The target was an HD-GYP domain-containing protein from Deinococcus radiotolerans: MSSPARLADLAAPAPWRQLRRLARRAEAPSTHAEQHMDRVGHLSALIAQAYGLSAQDAQHLGQAATVHDIGKVVIPASILKKPGPLTLEEFEVIKTHCRAGANLLWGHTPLQRLAAEIALSHHERWDGQGYPYGWAGTQTPVSARIVAVADVFDALTRDRPYKRAWSRAQALREIATQAGQHFDPAVVAAFKTVLGLTLH

The starting design was an 80-residue minibinder: MDEFIELLEILLERDNFEEKIAKRLGAKSPEDLLEKISEKISKLSDEDPIKRVLMALFQKYELENPEIFRKFEEKARKRR

The two are predicted to dock like this:
Amino acid sequence: MSSPARLADLAAPAPWRQLRRLARRAEAPSTHAEQHMDRVGHLSALIAQAYGLSAQDAQHLGQAATVHDIGKVVIPASILKKPGPLTLEEFEVIKTHCRAGANLLWGHTPLQRLAAEIALSHHERWDGQGYPYGWAGTQTPVSARIVAVADVFDALTRDRPYKRAWSRAQALREIATQAGQHFDPAVVAAFKTVLGLTLH
Amino acid sequence: MDEFIELLEILLERDNFEEKIAKRLGAKSPEDLLEKISEKISKLSDEDPIKRVLMALFQKYELENPEIFRKFEEKARKRR
Repeated sequence: MSSPARLADLAAPAPWRQLRRLARRAEAPSTHAEQHMDRVGHLSALIAQAYGLSAQDAQHLGQAATVHDIGKVVIPASILKKPGPLTLEEFEVIKTHCRAGANLLWGHTPLQRLAAEIALSHHERWDGQGYPYGWAGTQTPVSARIVAVADVFDALTRDRPYKRAWSRAQALREIATQAGQHFDPAVVAAFKTVLGLTLH
Repeated sequence: MDEFIELLEILLERDNFEEKIAKRLGAKSPEDLLEKISEKISKLSDEDPIKRVLMALFQKYELENPEIFRKFEEKARKRR
């Protein structure tokens, strides 16, 4: 008897529910880790729509964004949870979560391919000074360029043990300052539209 | 799917993933564990999701135990 869903489960990486569970457990411990993933996914979907992606594509991008850091599962806890500054060697170990995540997420479905490309490249920078490959401009897929903005916005607007949250306006100004450097200017424009709707 | 899920659960272990993966693979020493993971990976196609989880487990073990990995690499070279 043919069951497409059953055959796909046998031939593909873990079902999406299991991948989301793994990604949640891979994040550093915090009272906000689960909410971080959901907020980044939600904001990424909004930015994607403002950028011009269809509602369906934006929804898929948002879902894929919720697992972007799954590769942290391979990072030693002593490095991932270190309370002080990282050495250069320790930072090189941290960078490996991009490739590890892409490897874990890779598959043949659109959602799997999207999740893998985001995991791989969400730390690339528009100016080419990111990692793991130093891709510049549109060498980085638009999905990862969108997630990069959402991820930094969430990081800036959340309280942390060592940092008080910025206002949404302060975070917007910082991200806007980085257009053409860290971030894709077109993605920043879409982000401003999203923030304009929620700030007013 | 049972093996895939079981290996994923081991990958998530913080404190004793090494013991669990060694027991699962029947490894007798840290060096034997790297050998057994490497051997299992070599028999799997790039399309097999088990291979991808094993590659992540190998990397996790390597990053936790760089000295053991160095010895494994030396042993592998001498077999040439």

The site was largely helical, with hydrophobic patches bordered by polar and basic side chains. Binder helix 1 lay against target Q18, L22, V73 and L104, and its E9 formed salt bridges with target R21 and R25. Binder helix 4 ran from target N103 and W106, past L104 and V74, to P76 and V93, while a binder loop reached target W106 and H108.

All structures and binding outcomes here were computed, not measured. Each step made substitutions in the reference, meaning the best binder up to that point.

## Step 1: E47M

The E47M variant's affinity was estimated to be close to that of the reference. In the binder loop, E47 had rested on target W106 and hydrogen-bonded to H108. Methionine lay against both rings without the hydrogen bond, perhaps an even trade. Elsewhere, binder M55 met target N103, and binder M1 left target P15. The starting design remained the reference.

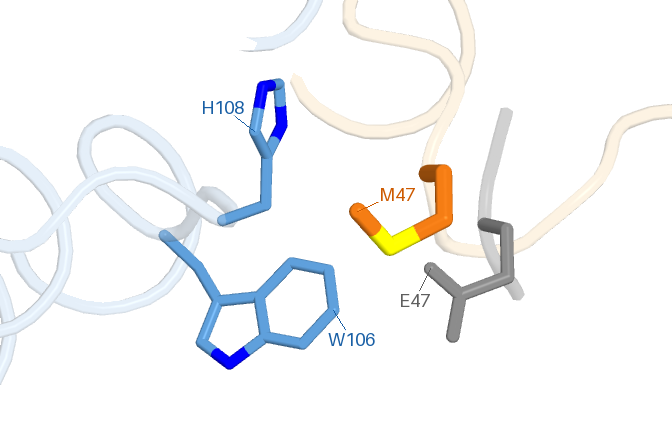
E47M beside target W106 and H108, with the old side chain in gray, the new one in orange and target residues in blue. Dashes in these pictures mark polar contacts in a single prediction; the text follows the consensus of the predictions, so the two can differ.

## Step 2: L8F/E9D/Q59Y

The predicted binding outcome for L8F/E9D/Q59Y, compared with the reference, was a loss. Binder F8 added target I70 and L104 to the existing L22 contact. Y59 packed against target V74 and T96 and hydrogen-bonded to the latter, where glutamine had only grazed the surface. The shorter D9, however, kept the salt bridge to target R25 and lost the one to R21. That loss, or the cost of fitting two aromatic rings, may have outweighed the new contacts. None of the substitutions was kept.

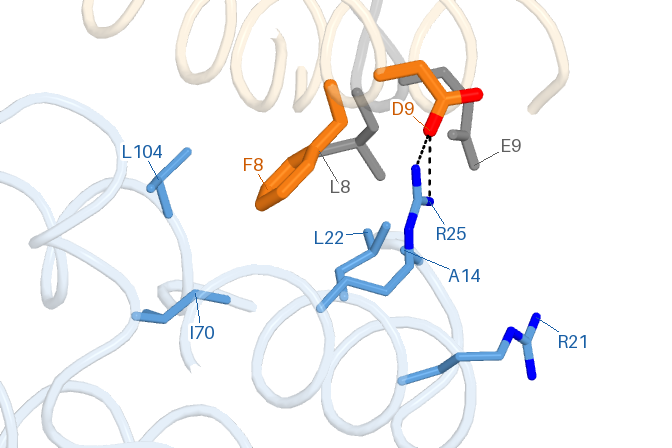
L8F/E9D with target A14, R21, L22, R25, I70 and L104.

## Step 3: F4Y/L11Q/K60E

In the F4Y/L11Q/K60E variant, predicted recognition of the target was far poorer, and the reference stood. The variant could not be placed reliably, leaving only the old contacts to reason from. Binder F4 had no consistent partner, L11 sat against target V73 and L104, and K60 lay along target V74 while hydrogen-bonding to the V73 backbone. Glutamine would bring polarity to a hydrophobic contact, and glutamate cannot donate lysine's hydrogen bond. Either could have contributed.

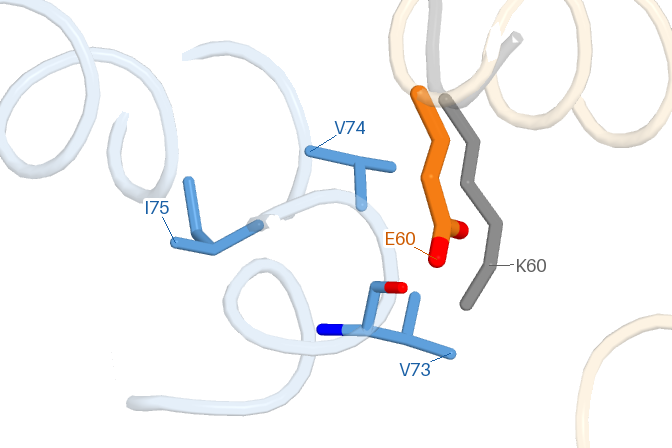
K60E, overlaid on the reference pose, with target V73, V74 and I75.

## Step 4: I5H/S42E/L63H

The affinity of I5H/S42E/L63H was estimated to be higher than that of the reference, which it replaced. Binder H63 preserved leucine's packing against target V74, P76 and V93 and added both contact and a hydrogen bond with T96. Histidine plausibly suited this patch, where a hydroxyl borders nonpolar side chains, although its contribution was not isolated. H5 only brushed target Q18, against which isoleucine had packed, and position 42 had no stable contact before or after. Binder E47 also settled against target H108, while binder M1 lost target P15.

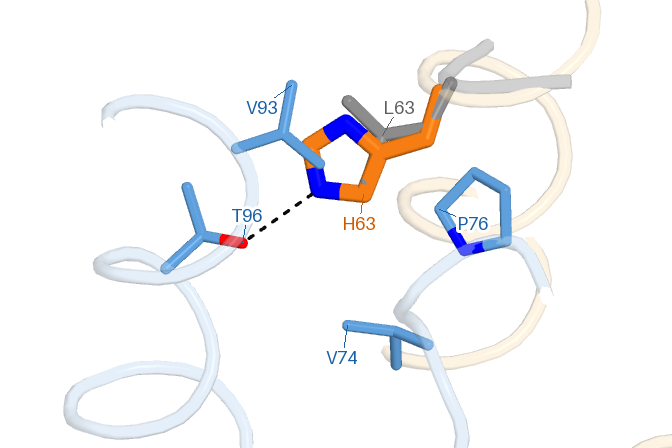
L63H with target V74, P76, V93 and T96.

## Step 5: K60F

Against the new reference, the computed binding outcome for K60F was a large loss, and lysine stayed. No dependable bound arrangement emerged. Phenylalanine could in principle cover target V74, but its ring is bulky and offers no hydrogen bond to the target V73 backbone. Hydrophobic surface alone was apparently insufficient here.

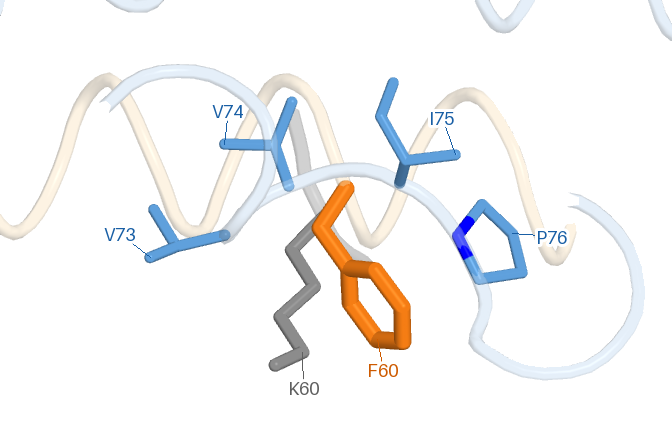
K60F, overlaid on the reference pose, with target V73, V74, I75 and P76.

## Step 6: L12E

With L12E, modelled recognition of the target was better, and the variant became the reference. Binder L12 had lain against target L22 and R25. Glutamate kept both contacts and added a salt bridge to R25, suggesting that an acid suited this basic edge better than a purely nonpolar side chain. Meanwhile, binder E9 gave up its own bridge to that arginine, and binder R52 picked up a hydrogen bond to target N103.

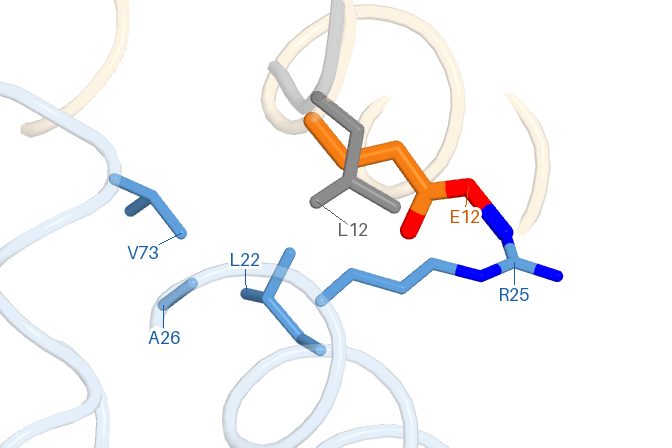
L12E with target L22, R25, A26 and V73.

## Step 7: K60S

The K60S variant's affinity was estimated to be far below that of the reference, and it was dropped. Its position on the target was uncertain. Serine can donate a hydrogen bond, but it was probably too short to reach the target V73 backbone or to cover V74 as lysine had.

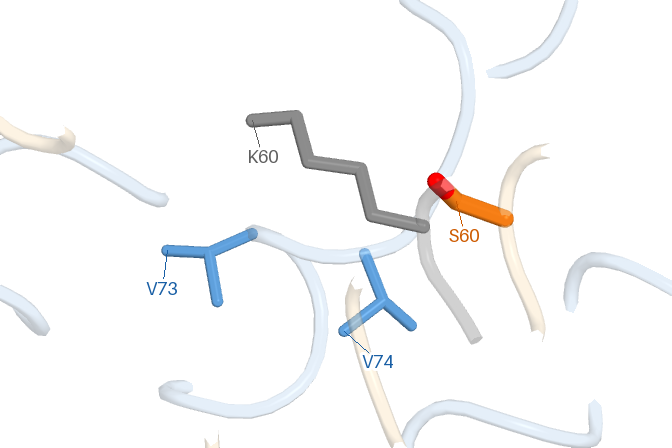
K60S, overlaid on the reference pose, with target V73 and V74.

## Step 8: K60Q

For K60Q, the predicted outcome was a large loss of binding, leaving the reference unchanged. Glutamine retained both the hydrogen bond to the target V73 backbone and the packing against V74, so the contacts did not explain the result. One possibility is that lysine's positive charge mattered, since an ammonium group can interact with backbone carbonyls more strongly than a neutral amide does.

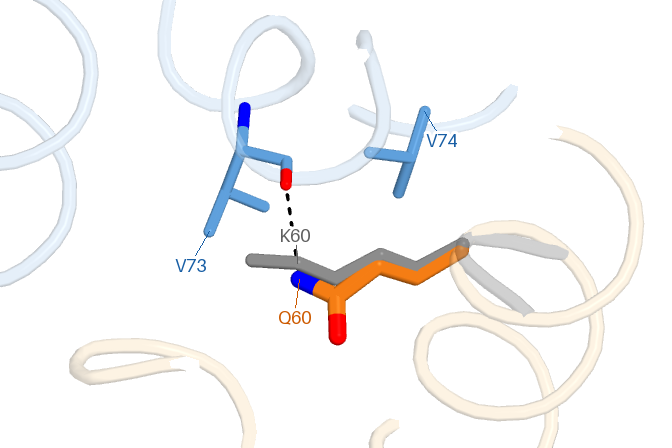
K60Q with target V73 and V74.

## Step 9: H5E/R52K

In the H5E/R52K variant, predicted recognition was intact but no better, so neither substitution was carried forward. Binder H5 had only skimmed target Q18 and R21, whereas E5 hydrogen-bonded to the first and formed a salt bridge with the second. K52 lost arginine's packing and hydrogen bonds with target N103, but stayed against W106 and bonded to its backbone. Binder L11 exchanged target L104 for L22. The gains and losses may have cancelled.

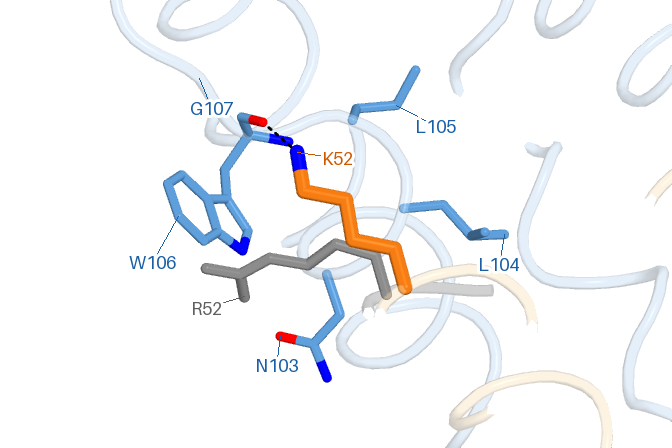
R52K with target N103, L104, L105, W106 and G107.

## Step 10: F4E/L8H/K60L

Estimated affinity for F4E/L8H/K60L was far lower than for the reference, which was retained. No convincing complex was obtained. Binder F4 and L8 had both been resting on target Q18, and both became more polar. Leucine at position 60 removed the charge and the donor to the target V73 backbone. The earlier single substitutions made K60L a likely cause, without clearing the two in helix 1.

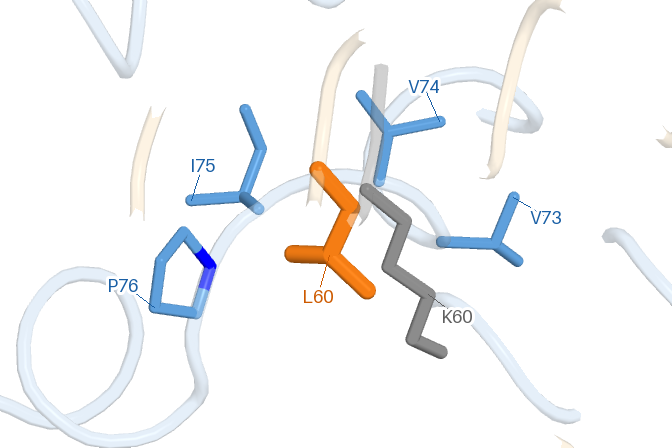
K60L, overlaid on the reference pose, with target V73, V74, I75 and P76.

## Step 11: H5E/R52K/E67K

The computed binding outcome for H5E/R52K/E67K was a wash, and the reference stayed. Binder E5 again engaged target Q18 and R21, and binder L11 again traded target L104 for L22. K52 bonded to the target W106 backbone, but lacked arginine's packing there and its contacts with N103. Position 67, in binder helix 5, had no lasting contact with either side chain, consistent with the charge reversal adding little to step 9.

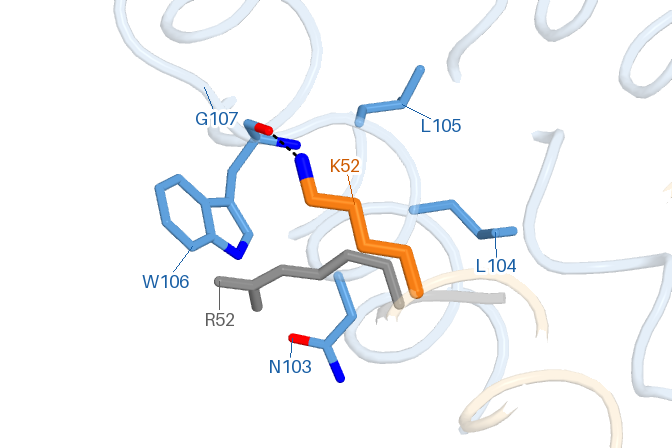
R52K with target N103, L104, L105, W106 and G107.

## Step 12: H5E/Q59L/R70K

In the H5E/Q59L/R70K variant, recognition was predicted to be better, and all three substitutions entered the reference. Binder E5 made its hydrogen bond to target Q18 and salt bridge to R21, this time with binder R52 in place. L59 touched target V74 as glutamine had, but was arguably a better match for that nonpolar side chain. Position 70 made no steady contact either way, and binder E47 lost its packing against target H108. Positions 5 and 59 were the plausible sources of the gain, though their effects could not be separated.

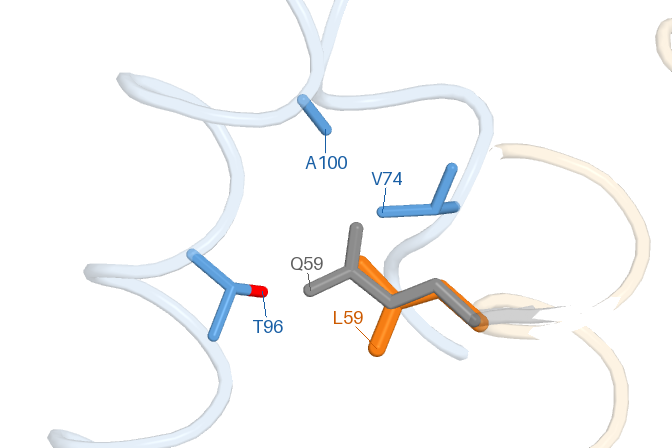
Q59L with target V74, T96 and A100.

## Step 13: E13D/A76R

The E13D/A76R variant's affinity was estimated to exceed that of the reference, and both substitutions were kept. Neither binder position, 13 in a loop or 76 in helix 5, held a persistent target contact before or after. The only new contact was binder F4 against target P15. A small shift in the binder is conceivable, but the contacts offered no direct explanation.

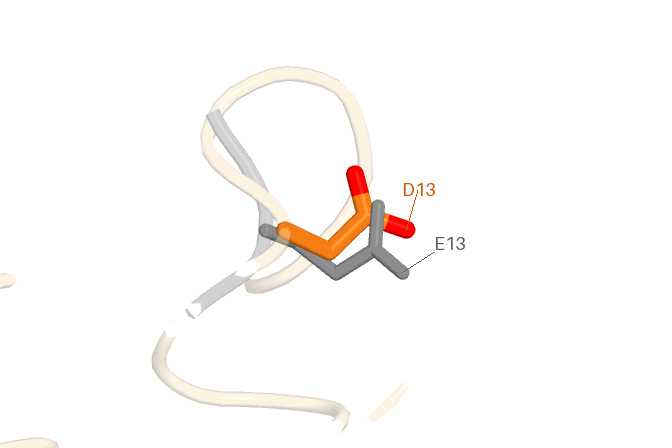
E13D, with no target residue near enough to be drawn.

## Step 14: E9Q/R14F/K60L

Relative to the reference, E9Q/R14F/K60L gave a large loss in predicted binding and was discarded. Its binding mode could not be assigned with confidence. Binder E9 had by now only a marginal contact with target R21, but binder R14 had been hydrogen-bonding to the backbone of target A26, K72 and I75. Phenylalanine cannot do that, and K60L also removed the donor to target V73. Losing either set of backbone bonds could have been responsible.

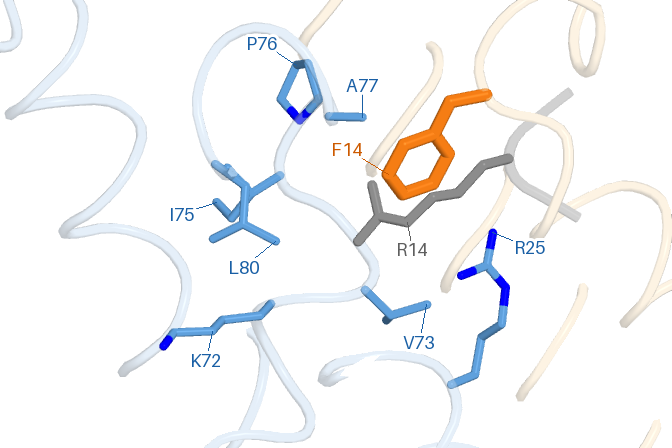
R14F with target R25, K72, V73, I75, P76, A77 and L80.

## Step 15: L11M/R52T

With L11M/R52T, modelled recognition was far poorer than in the reference, and neither substitution was kept. There was no trustworthy pose to inspect. Threonine was probably too short to reproduce binder R52's contacts with target N103 and W106, whereas the longer lysine had still reached W106. Methionine may also have fitted target V73 and L104 less well than binder L11 did. Neither substitution was tested alone.

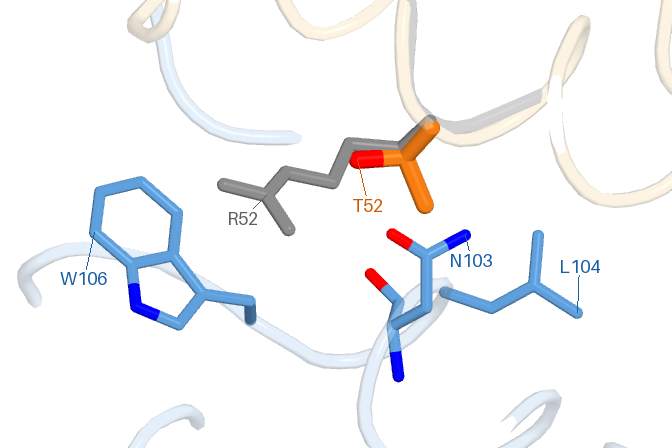
R52T, overlaid on the reference pose, with target N103, L104 and W106.

## The final design

The best design overall came from step 13: MDEFEELLEILEDRDNFEEKIAKRLGAKSPEDLLEKISEKIEKLSDEDPIKRVLMALFLKYEHENPEIFKKFEEKRRKRR

It differed from the start by I5E/L12E/E13D/S42E/Q59L/L63H/R70K/A76R. Its predicted binding was far better than that of the starting design, and its interface was modelled with confidence.

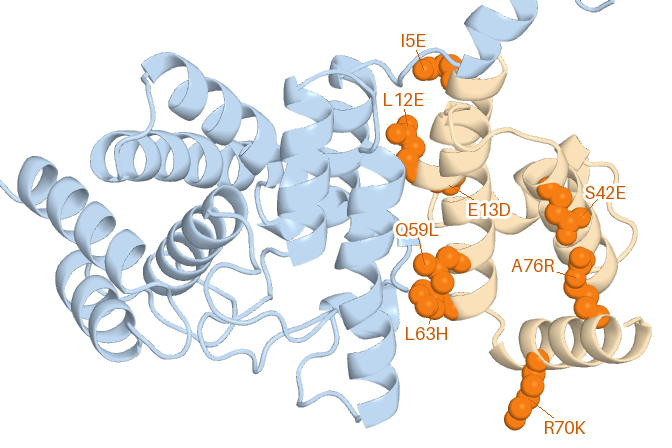
The whole final complex, with the target in pale blue, the binder in pale orange and side chains that differ from the start as orange spheres.

## What the target wants

The predictions most clearly favored lysine at binder position 60, lying across target V73 and V74 and bonding to the V73 backbone. Around it, they favored nonpolar side chains on nonpolar surface: binder L11 on target V73 and L104, binder A56 on target L104, and binder L59 on target V74. At position 63, the better designs carried histidine, which combined packing with a hydrogen bond to target T96.

Along helix 1, the predictions favored acids facing target Q18, R21 and R25, with direct evidence for binder E12 and less certain support for E5. The best design also kept long, basic hydrogen-bond donors: binder R14 against the target backbone, and binder R52 against target N103 and W106. Lysine at 52 appeared tolerable alongside H5E.

The main thing to avoid was replacing binder K60, since every variant that did so was predicted to bind far worse, even when the contacts survived. On weaker evidence from combined substitutions, the predictions also argued against a short side chain at 52, an aromatic one at 14, and polar replacements for binder F4, L8 and L11.